# Reading the interface of a minibinder against a DUF3841 protein

The target was a DUF3841 domain-containing protein from Pseudomonadota.

Target sequence: MLIKLWTVRPATDYDILQKQGIYTADDCYVMPERMKAYQWMSLRLAEKMPAPAGVRFPLWAWYHAHGSQQPKPDLRKRGHLEKGEKGVRIEFMIPESDVLLSSFDGWHAVLNDHFFSLNDEEYEYHESLQDKLSPTELQQAKEESWLKIFDLNLLPDPSIYEIQAVFWQFDLASVVKVDFFTAR

Starting binder sequence: MKYVTDEKGKKLAVEVVAEIDGKTYRFYAPPDSTEKQVNRAARLFFRRQKKKYRRERRRRGGRSRR

Folding the sequences together gives this model.
């Protein structure tokens, strides 16, 4: 089964896709200070679909950029790229088996090395563990909480909740539509 | 908010900085996040960070009195 995704990138990345016919992640997309988070996500994707040879980190795209009612990234919004930068929104189809979906908000917990808490009550519970568990036990509990980012049934309001996708590669043949823009 | 870039100027992340009682706290968002998405996520993160800081202060204050 194919699903539709959107990725917003510098226009030069589309030039690469056109020349190579396939696009894989570049290490420059990984902030060194948060390498552990990207390694963690790579392991989660690898459990579903092994990485191609030589590929260390996944690509990212939107499944629901602005919630289920507005899944496509709105190019009029600020922040996609640096203001004035030439960009592209690539709409493409990919097998669901090649993709790992996750909560965008949940990813922020992983990226910032914090417990993922669904609400304030769960946040208070996680905070209470700081006094009860060893550092090793706390890290285990934290990483257990991160697994919930993949359970999309936990989303409080799917009409506004962002869902991101990670995958190893996509090819030019998968592209449905390309929209060029200048970043606001 | 501030973009974190590599040596070629490519955006790697969005950084939001907040100060709580003179201490600096940093929040990072993915590079393709919109400003609205970053602001919403950072607001929640720093609200929780402030709660955590206040609890830690109460514990240290209580211990120093005992």

Every structure and every shift in binding came from computation, not from experiment.

## The third strand and the helix

Step 1 changed Phe27 to Met, which in this binder was predicted to reduce binding sharply. On the binder's third strand, the phenylalanine ring had rested against the target's His108 and Asn112, whereas methionine only grazed Asn112. The lost packing was probably a cost that nothing else in this variant offset. The starting design remained the incumbent, the best design so far.

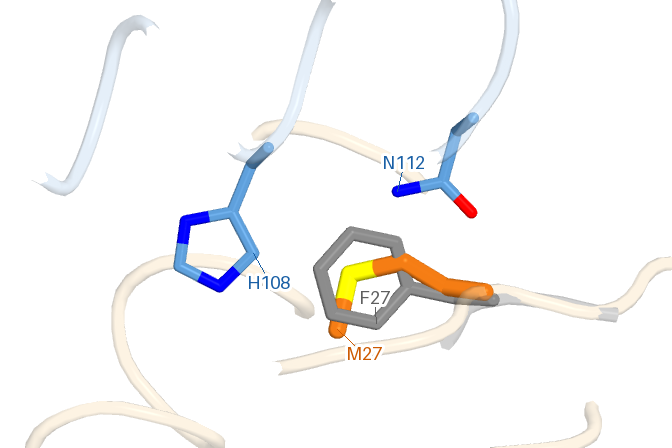
Phe27 to Met beside the target's His108 and Asn112, with the old side chain gray, the new one orange and target residues blue. Throughout, dashed lines are the polar contacts of just the one model drawn; some don't hold up in repeat predictions, and the text doesn't count them.

Step 2 combined Arg26 to Gln, Phe45 to Trp and Arg48 to Phe, and appeared highly detrimental to predicted binding. In the binder's helix, Phe45 had lain against the target's Asn112 and His114, while Arg48 had formed a salt bridge with target Asp120 and contacted Tyr123. Arg26, on the third strand, had hardly reached the target. The variant could not be placed reliably, so crowding by tryptophan and loss of the salt bridge were only possible causes.

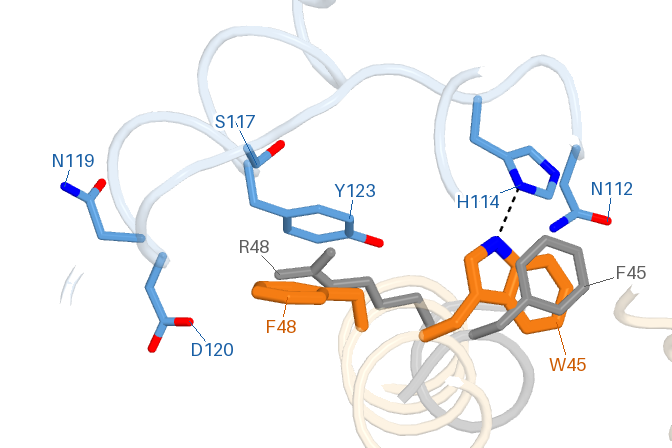
Arg48 to Phe and Phe45 to Trp, with the target's Asn112, His114, Asp120 and Tyr123.

Step 3 made Ala13 to Val, Glu15 to Leu and Gln37 to Glu. Against the incumbent, the set likely lost heavily on modelled binding. On the second strand, Ala13 had touched target Met31, and Glu15 had lacked a steady partner. In the helix, Gln37 had nestled against the target's Trp62 and Phe104, hydrogen bonding to Glu162 and the backbone of Ala65. Glutamate would have replaced a hydrogen bond donor with a negative charge beside an acid, but no dependable complex emerged, and no single mutation could be blamed.

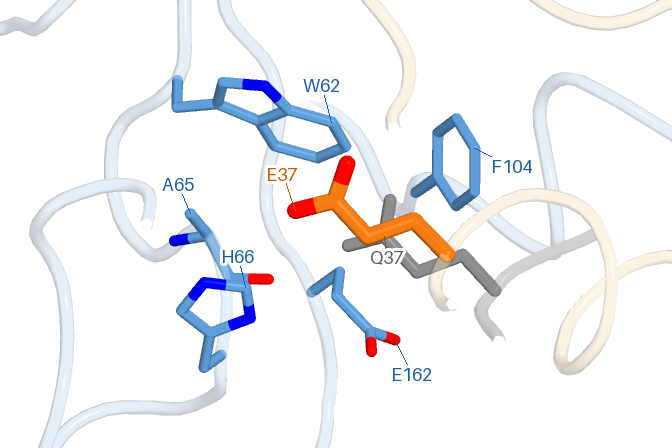
Gln37 to Glu among the target's Trp62, Ala65, His66, Phe104 and Glu162.

Step 4 changed Lys52 to Tyr, which in this binder greatly reduced predicted binding. The lysine had lain along the target's Glu127, and with tyrosine the binding geometry became uncertain. This stretch of helix faced a row of target acids, so a flexible, positive side chain plausibly suited it better than a neutral ring.

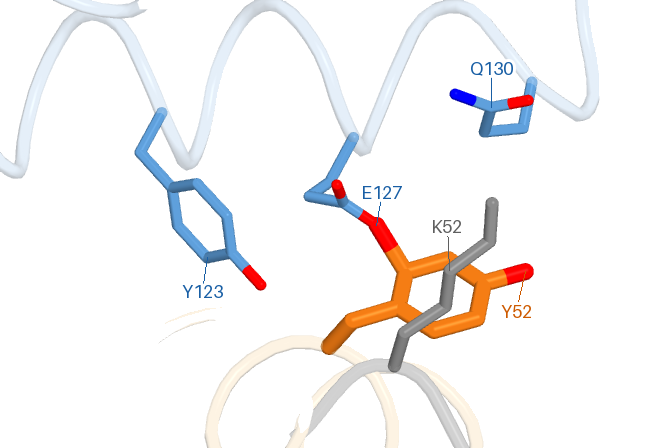
Lys52 to Tyr near the target's Tyr123, Glu127 and Gln130.

Step 5 brought together Thr34 to Ser, Arg47 to Lys and Lys51 to Trp, and appeared very damaging to computed binding. The binder's Thr34, in the loop before the helix, had touched target Lys77. Binder Arg47 and Lys51 had formed salt bridges with the target's Asp120 and Glu124, respectively. Tryptophan could not have kept the second pairing, although without a trustworthy structure the two milder substitutions also remained suspects.

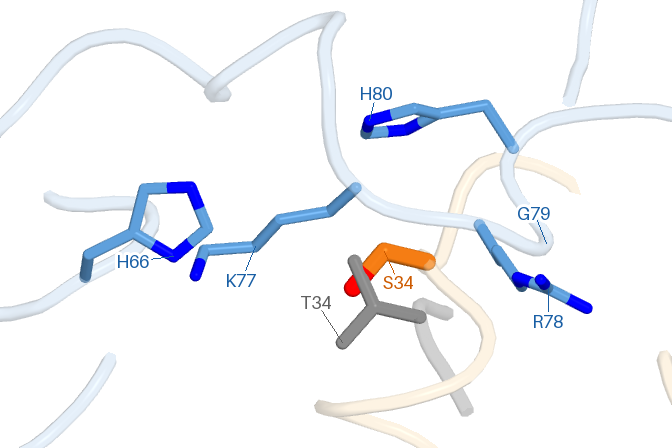
Thr34 to Ser beside the target's His66 and the loop from Lys77 to His80.

## The early loop and the helix's charged contacts

Step 6 changed Gly9 to Arg. Against the incumbent, it likely lost by a wide margin on predicted binding. This binder loop residue had made no steady contact with the target, and the variant had no reliable placement, so contacts did not explain the result. Glycine can adopt backbone angles that other residues resist, and the loop may have needed that freedom.

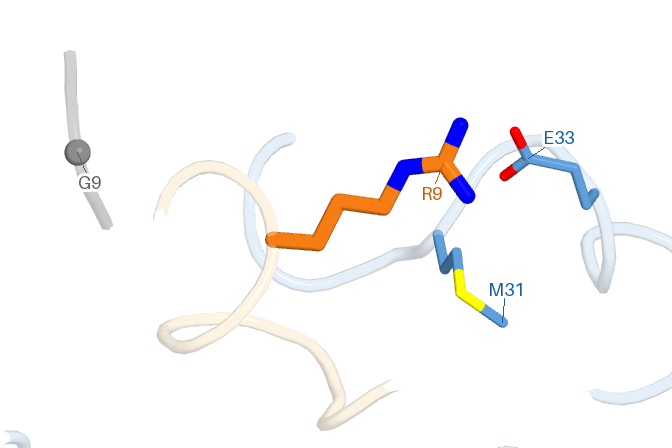
Gly9 to Arg, laid onto the earlier design's pose, with the target's Met31 and Glu33.

Step 7 combined Phe27 to Met, Gln49 to Lys and Lys52 to Arg. In this binder, the trio was predicted to boost binding, and it became the incumbent. Lys49 hydrogen bonded to target His114, which glutamine had only brushed, and Arg52 turned simple contact with target Glu127 into a salt bridge. The binder's Arg55 lost its own bridge to that glutamate, while its Arg59 gained packing against target Asp131.

Met27 still made only glancing contact. Since it had fared badly alone, the helix mutations probably compensated for it, though this step did not separate them. All three were carried forward.

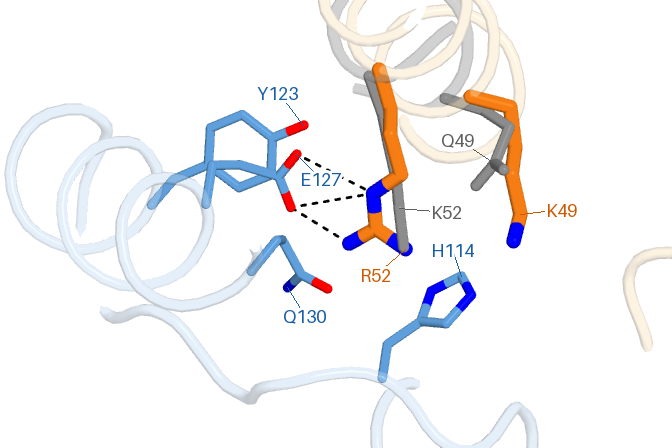
Lys52 to Arg and Gln49 to Lys, with the target's His114, Tyr123, Glu127 and Gln130.

Step 8, Lys11 to Arg, appeared inconsequential for predicted binding and was not kept. Arginine preserved this loop position's hydrogen bond to the backbone of target Gly79, and added packing and a backbone hydrogen bond at target Leu81. Binder Arg55 regained its bridge, but the binder's Tyr3 and Arg59 lost packing against the target's Glu82 and Asp131. The gains and losses may have cancelled.

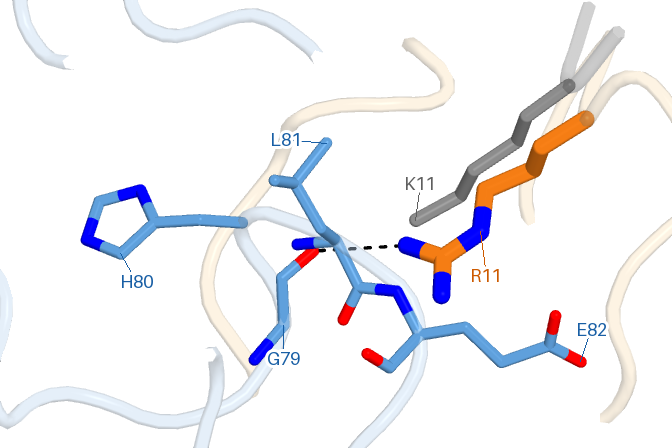
Lys11 to Arg alongside the target's Gly79, His80, Leu81 and Glu82.

Step 9 changed Arg40 to Glu. Against the incumbent, it likely lost badly on computed binding. From the helix, arginine had bridged two target acids, Asp105 and Glu162. Reversing its charge presumably exchanged attraction for repulsion, although the variant gave no convincing complex to inspect.

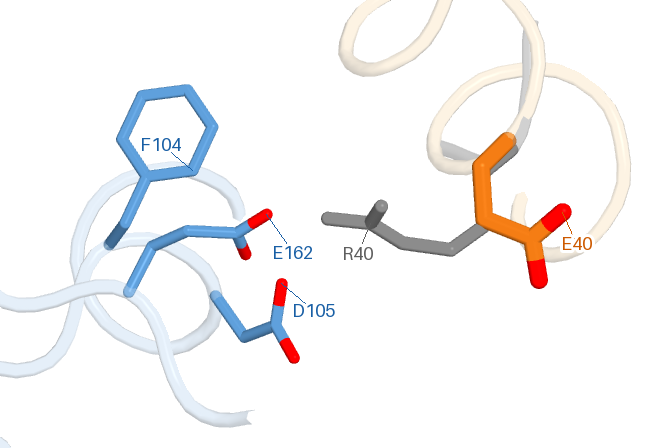
Arg40 to Glu near the target's Phe104, Asp105 and Glu162.

Step 10 changed Glu7 to Lys, which in this binder left predicted binding about the same and was not adopted. Neither side chain held a steady target contact from this loop, and the return of the bridge between binder Arg55 and target Glu127 brought no evident benefit. Unlike the previous charge reversal, this one was tolerated, probably because it broke no pairing with the target.

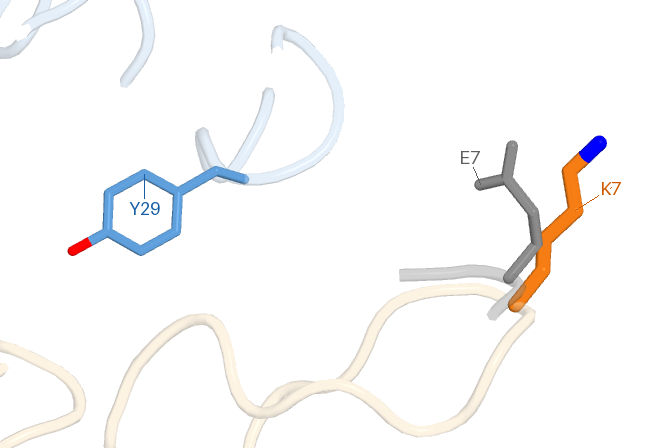
Glu7 to Lys, shown with the target's Tyr29.

## Around the target's Met31, His108 and His114

Step 11 joined Tyr28 to Leu, Ser33 to Ala and Gln37 to Glu, and appeared severely detrimental to modelled binding. On the third strand, Tyr28 had leaned against the target's Met31 and Arg34, with a backbone hydrogen bond to Asn112. The binder's Ser33 had only skimmed the target, while its Gln37 had bonded to the backbone of target Ala65. No reliable arrangement was found, and losing either the aromatic ring or the amide could have mattered.

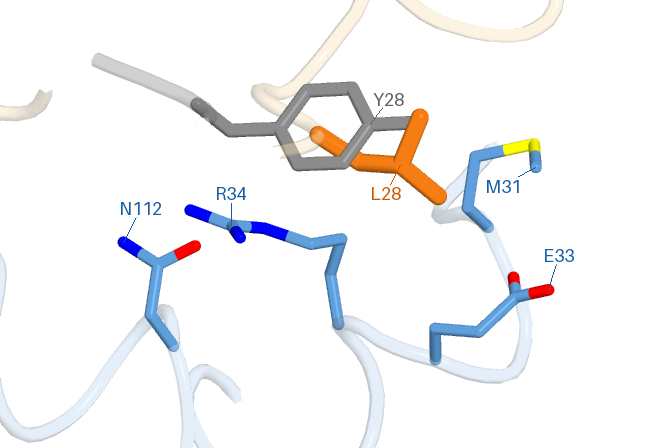
Tyr28 to Leu among the target's Met31, Glu33, Arg34 and Asn112.

Step 12 changed Ala29 to Ser. Against the incumbent, it likely won on predicted binding, and it was carried forward. On the third strand, alanine had scarcely reached the target's His108 and Leu111, whereas serine both packed against His108 and hydrogen bonded to it. The binder's neighbouring Pro30 shifted its packing from target Leu111 to Trp107. This mutation stood alone and so earned the credit, probably because a small hydroxyl gave the histidine a polar partner with little added bulk.

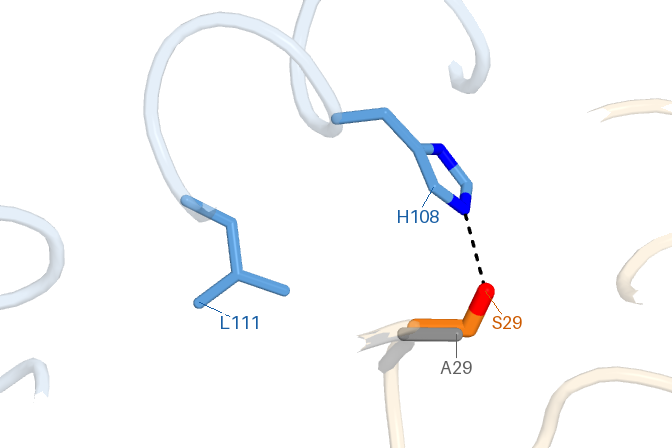
Ala29 to Ser beside the target's His108 and Leu111.

Step 13 changed Lys49 to Thr, which in this binder was not predicted to alter binding appreciably. The shorter threonine lost the hydrogen bond to target His114 and made only faint contact there. That bond therefore seemed dispensable, which hinted, without proving it, that Arg52 had mattered more in step 7. The incumbent kept Lys49.

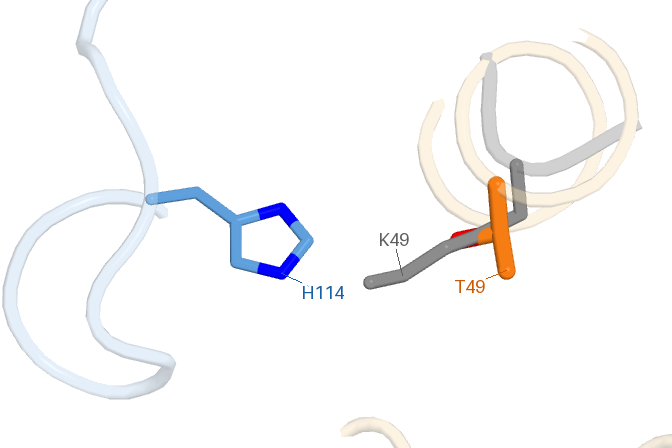
Lys49 to Thr next to the target's His114.

Step 14 combined Leu12 to Tyr, Gln37 to Glu and Arg48 to Lys, and appeared strongly detrimental to predicted binding. On the second strand, Leu12 had touched the target's Tyr29 and Met31. Tyrosine instead met the target's Val30, Met31 and Arg34, with a backbone hydrogen bond to Tyr38. Other contacts rearranged: some formed, but the binder's Val4 and Ala13 lost their hold on target Met31.

Binder Lys48 preserved the contacts with target Tyr123. Binder Glu37 kept its packing, but lost the hydrogen bond to target Ala65 and sat near the negative charge of Glu162. All three variants containing Glu37 had now fared much worse, which made repulsion a reasonable suspicion, though the mutation was never tested alone.

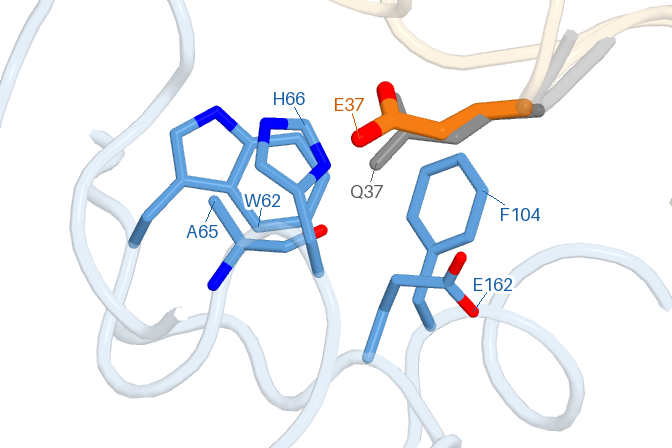
Gln37 to Glu, with the target's Trp62, Ala65, His66, Phe104 and Glu162.

Step 15 changed Ala41 to Ser. Against the incumbent, it likely tied on modelled binding, so alanine stayed. Serine retained this helix position's packing against target His108 and added a hydrogen bond to it, while binder Lys49 lost its bond to target His114. A hydroxyl must shed water to enter an interface, and that cost or the lost bond may have offset the gain.

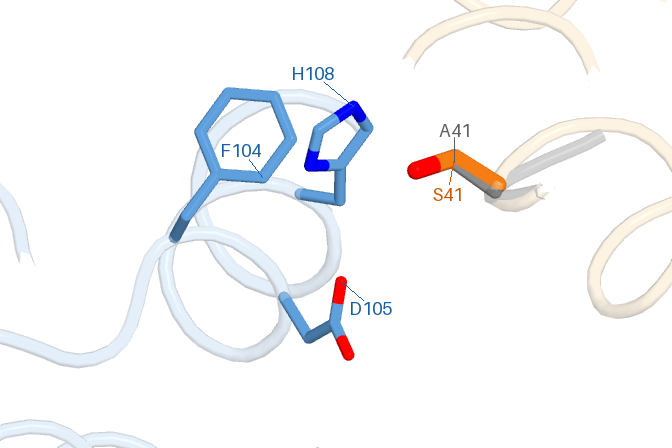
Ala41 to Ser near the target's Phe104, Asp105 and His108.

Step 16 made Tyr28 to Ala, Thr34 to Glu and Arg48 to Phe, which in this binder were predicted to reduce binding steeply. Tyr28 had covered the target's Met31, Arg34 and Leu111, a surface that alanine was probably too small to span. The binder's Thr34 and Arg48 had engaged the target's Lys77 and Tyr123, respectively. With three mutations and no credible complex, the damage could not be apportioned.

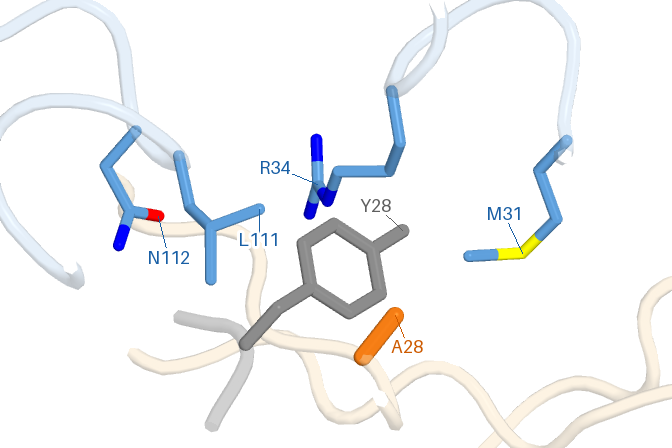
Tyr28 to Ala among the target's Met31, Arg34, Leu111 and Asn112.

## The whole interface

The best design came from step 12 and carried Phe27 to Met, Ala29 to Ser, Gln49 to Lys and Lys52 to Arg. It was predicted to bind far better than the starting design, with a confidently modelled interface.

Final binder sequence: MKYVTDEKGKKLAVEVVAEIDGKTYRMYSPPDSTEKQVNRAARLFFRRKKKRYRRERRRRGGRSRR

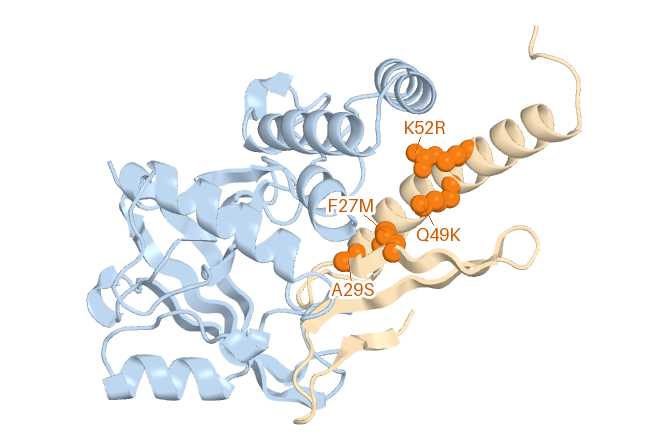
The final complex, with the target pale blue, the binder pale orange and the side chains that differ from the start as orange spheres.

The predictions favored a binder helix that presented positive side chains to the target's acids: Arg40 to Asp105 and Glu162, Arg47 to Asp120, Lys51 and Arg55 to Glu124, Arg52 and Arg55 to Glu127, and Arg59 to Asp131. Single mutations supported this most directly at positions 40 and 52.

Near target His108, they favored a small hydrogen-bonding side chain at binder position 29, whereas the same chemistry at 41 added nothing clear. Evidence from combined mutations also pointed toward keeping an aromatic ring at 28, against target Met31, and a neutral amide at 37, beside target Trp62 and Glu162. Binder positions 7, 11 and 49 tolerated the alternatives tried.

The predictions argued against an acid at binder position 40 and probably at 37, tyrosine at 52, arginine in place of Gly9, and methionine at 27 without the accompanying helix mutations.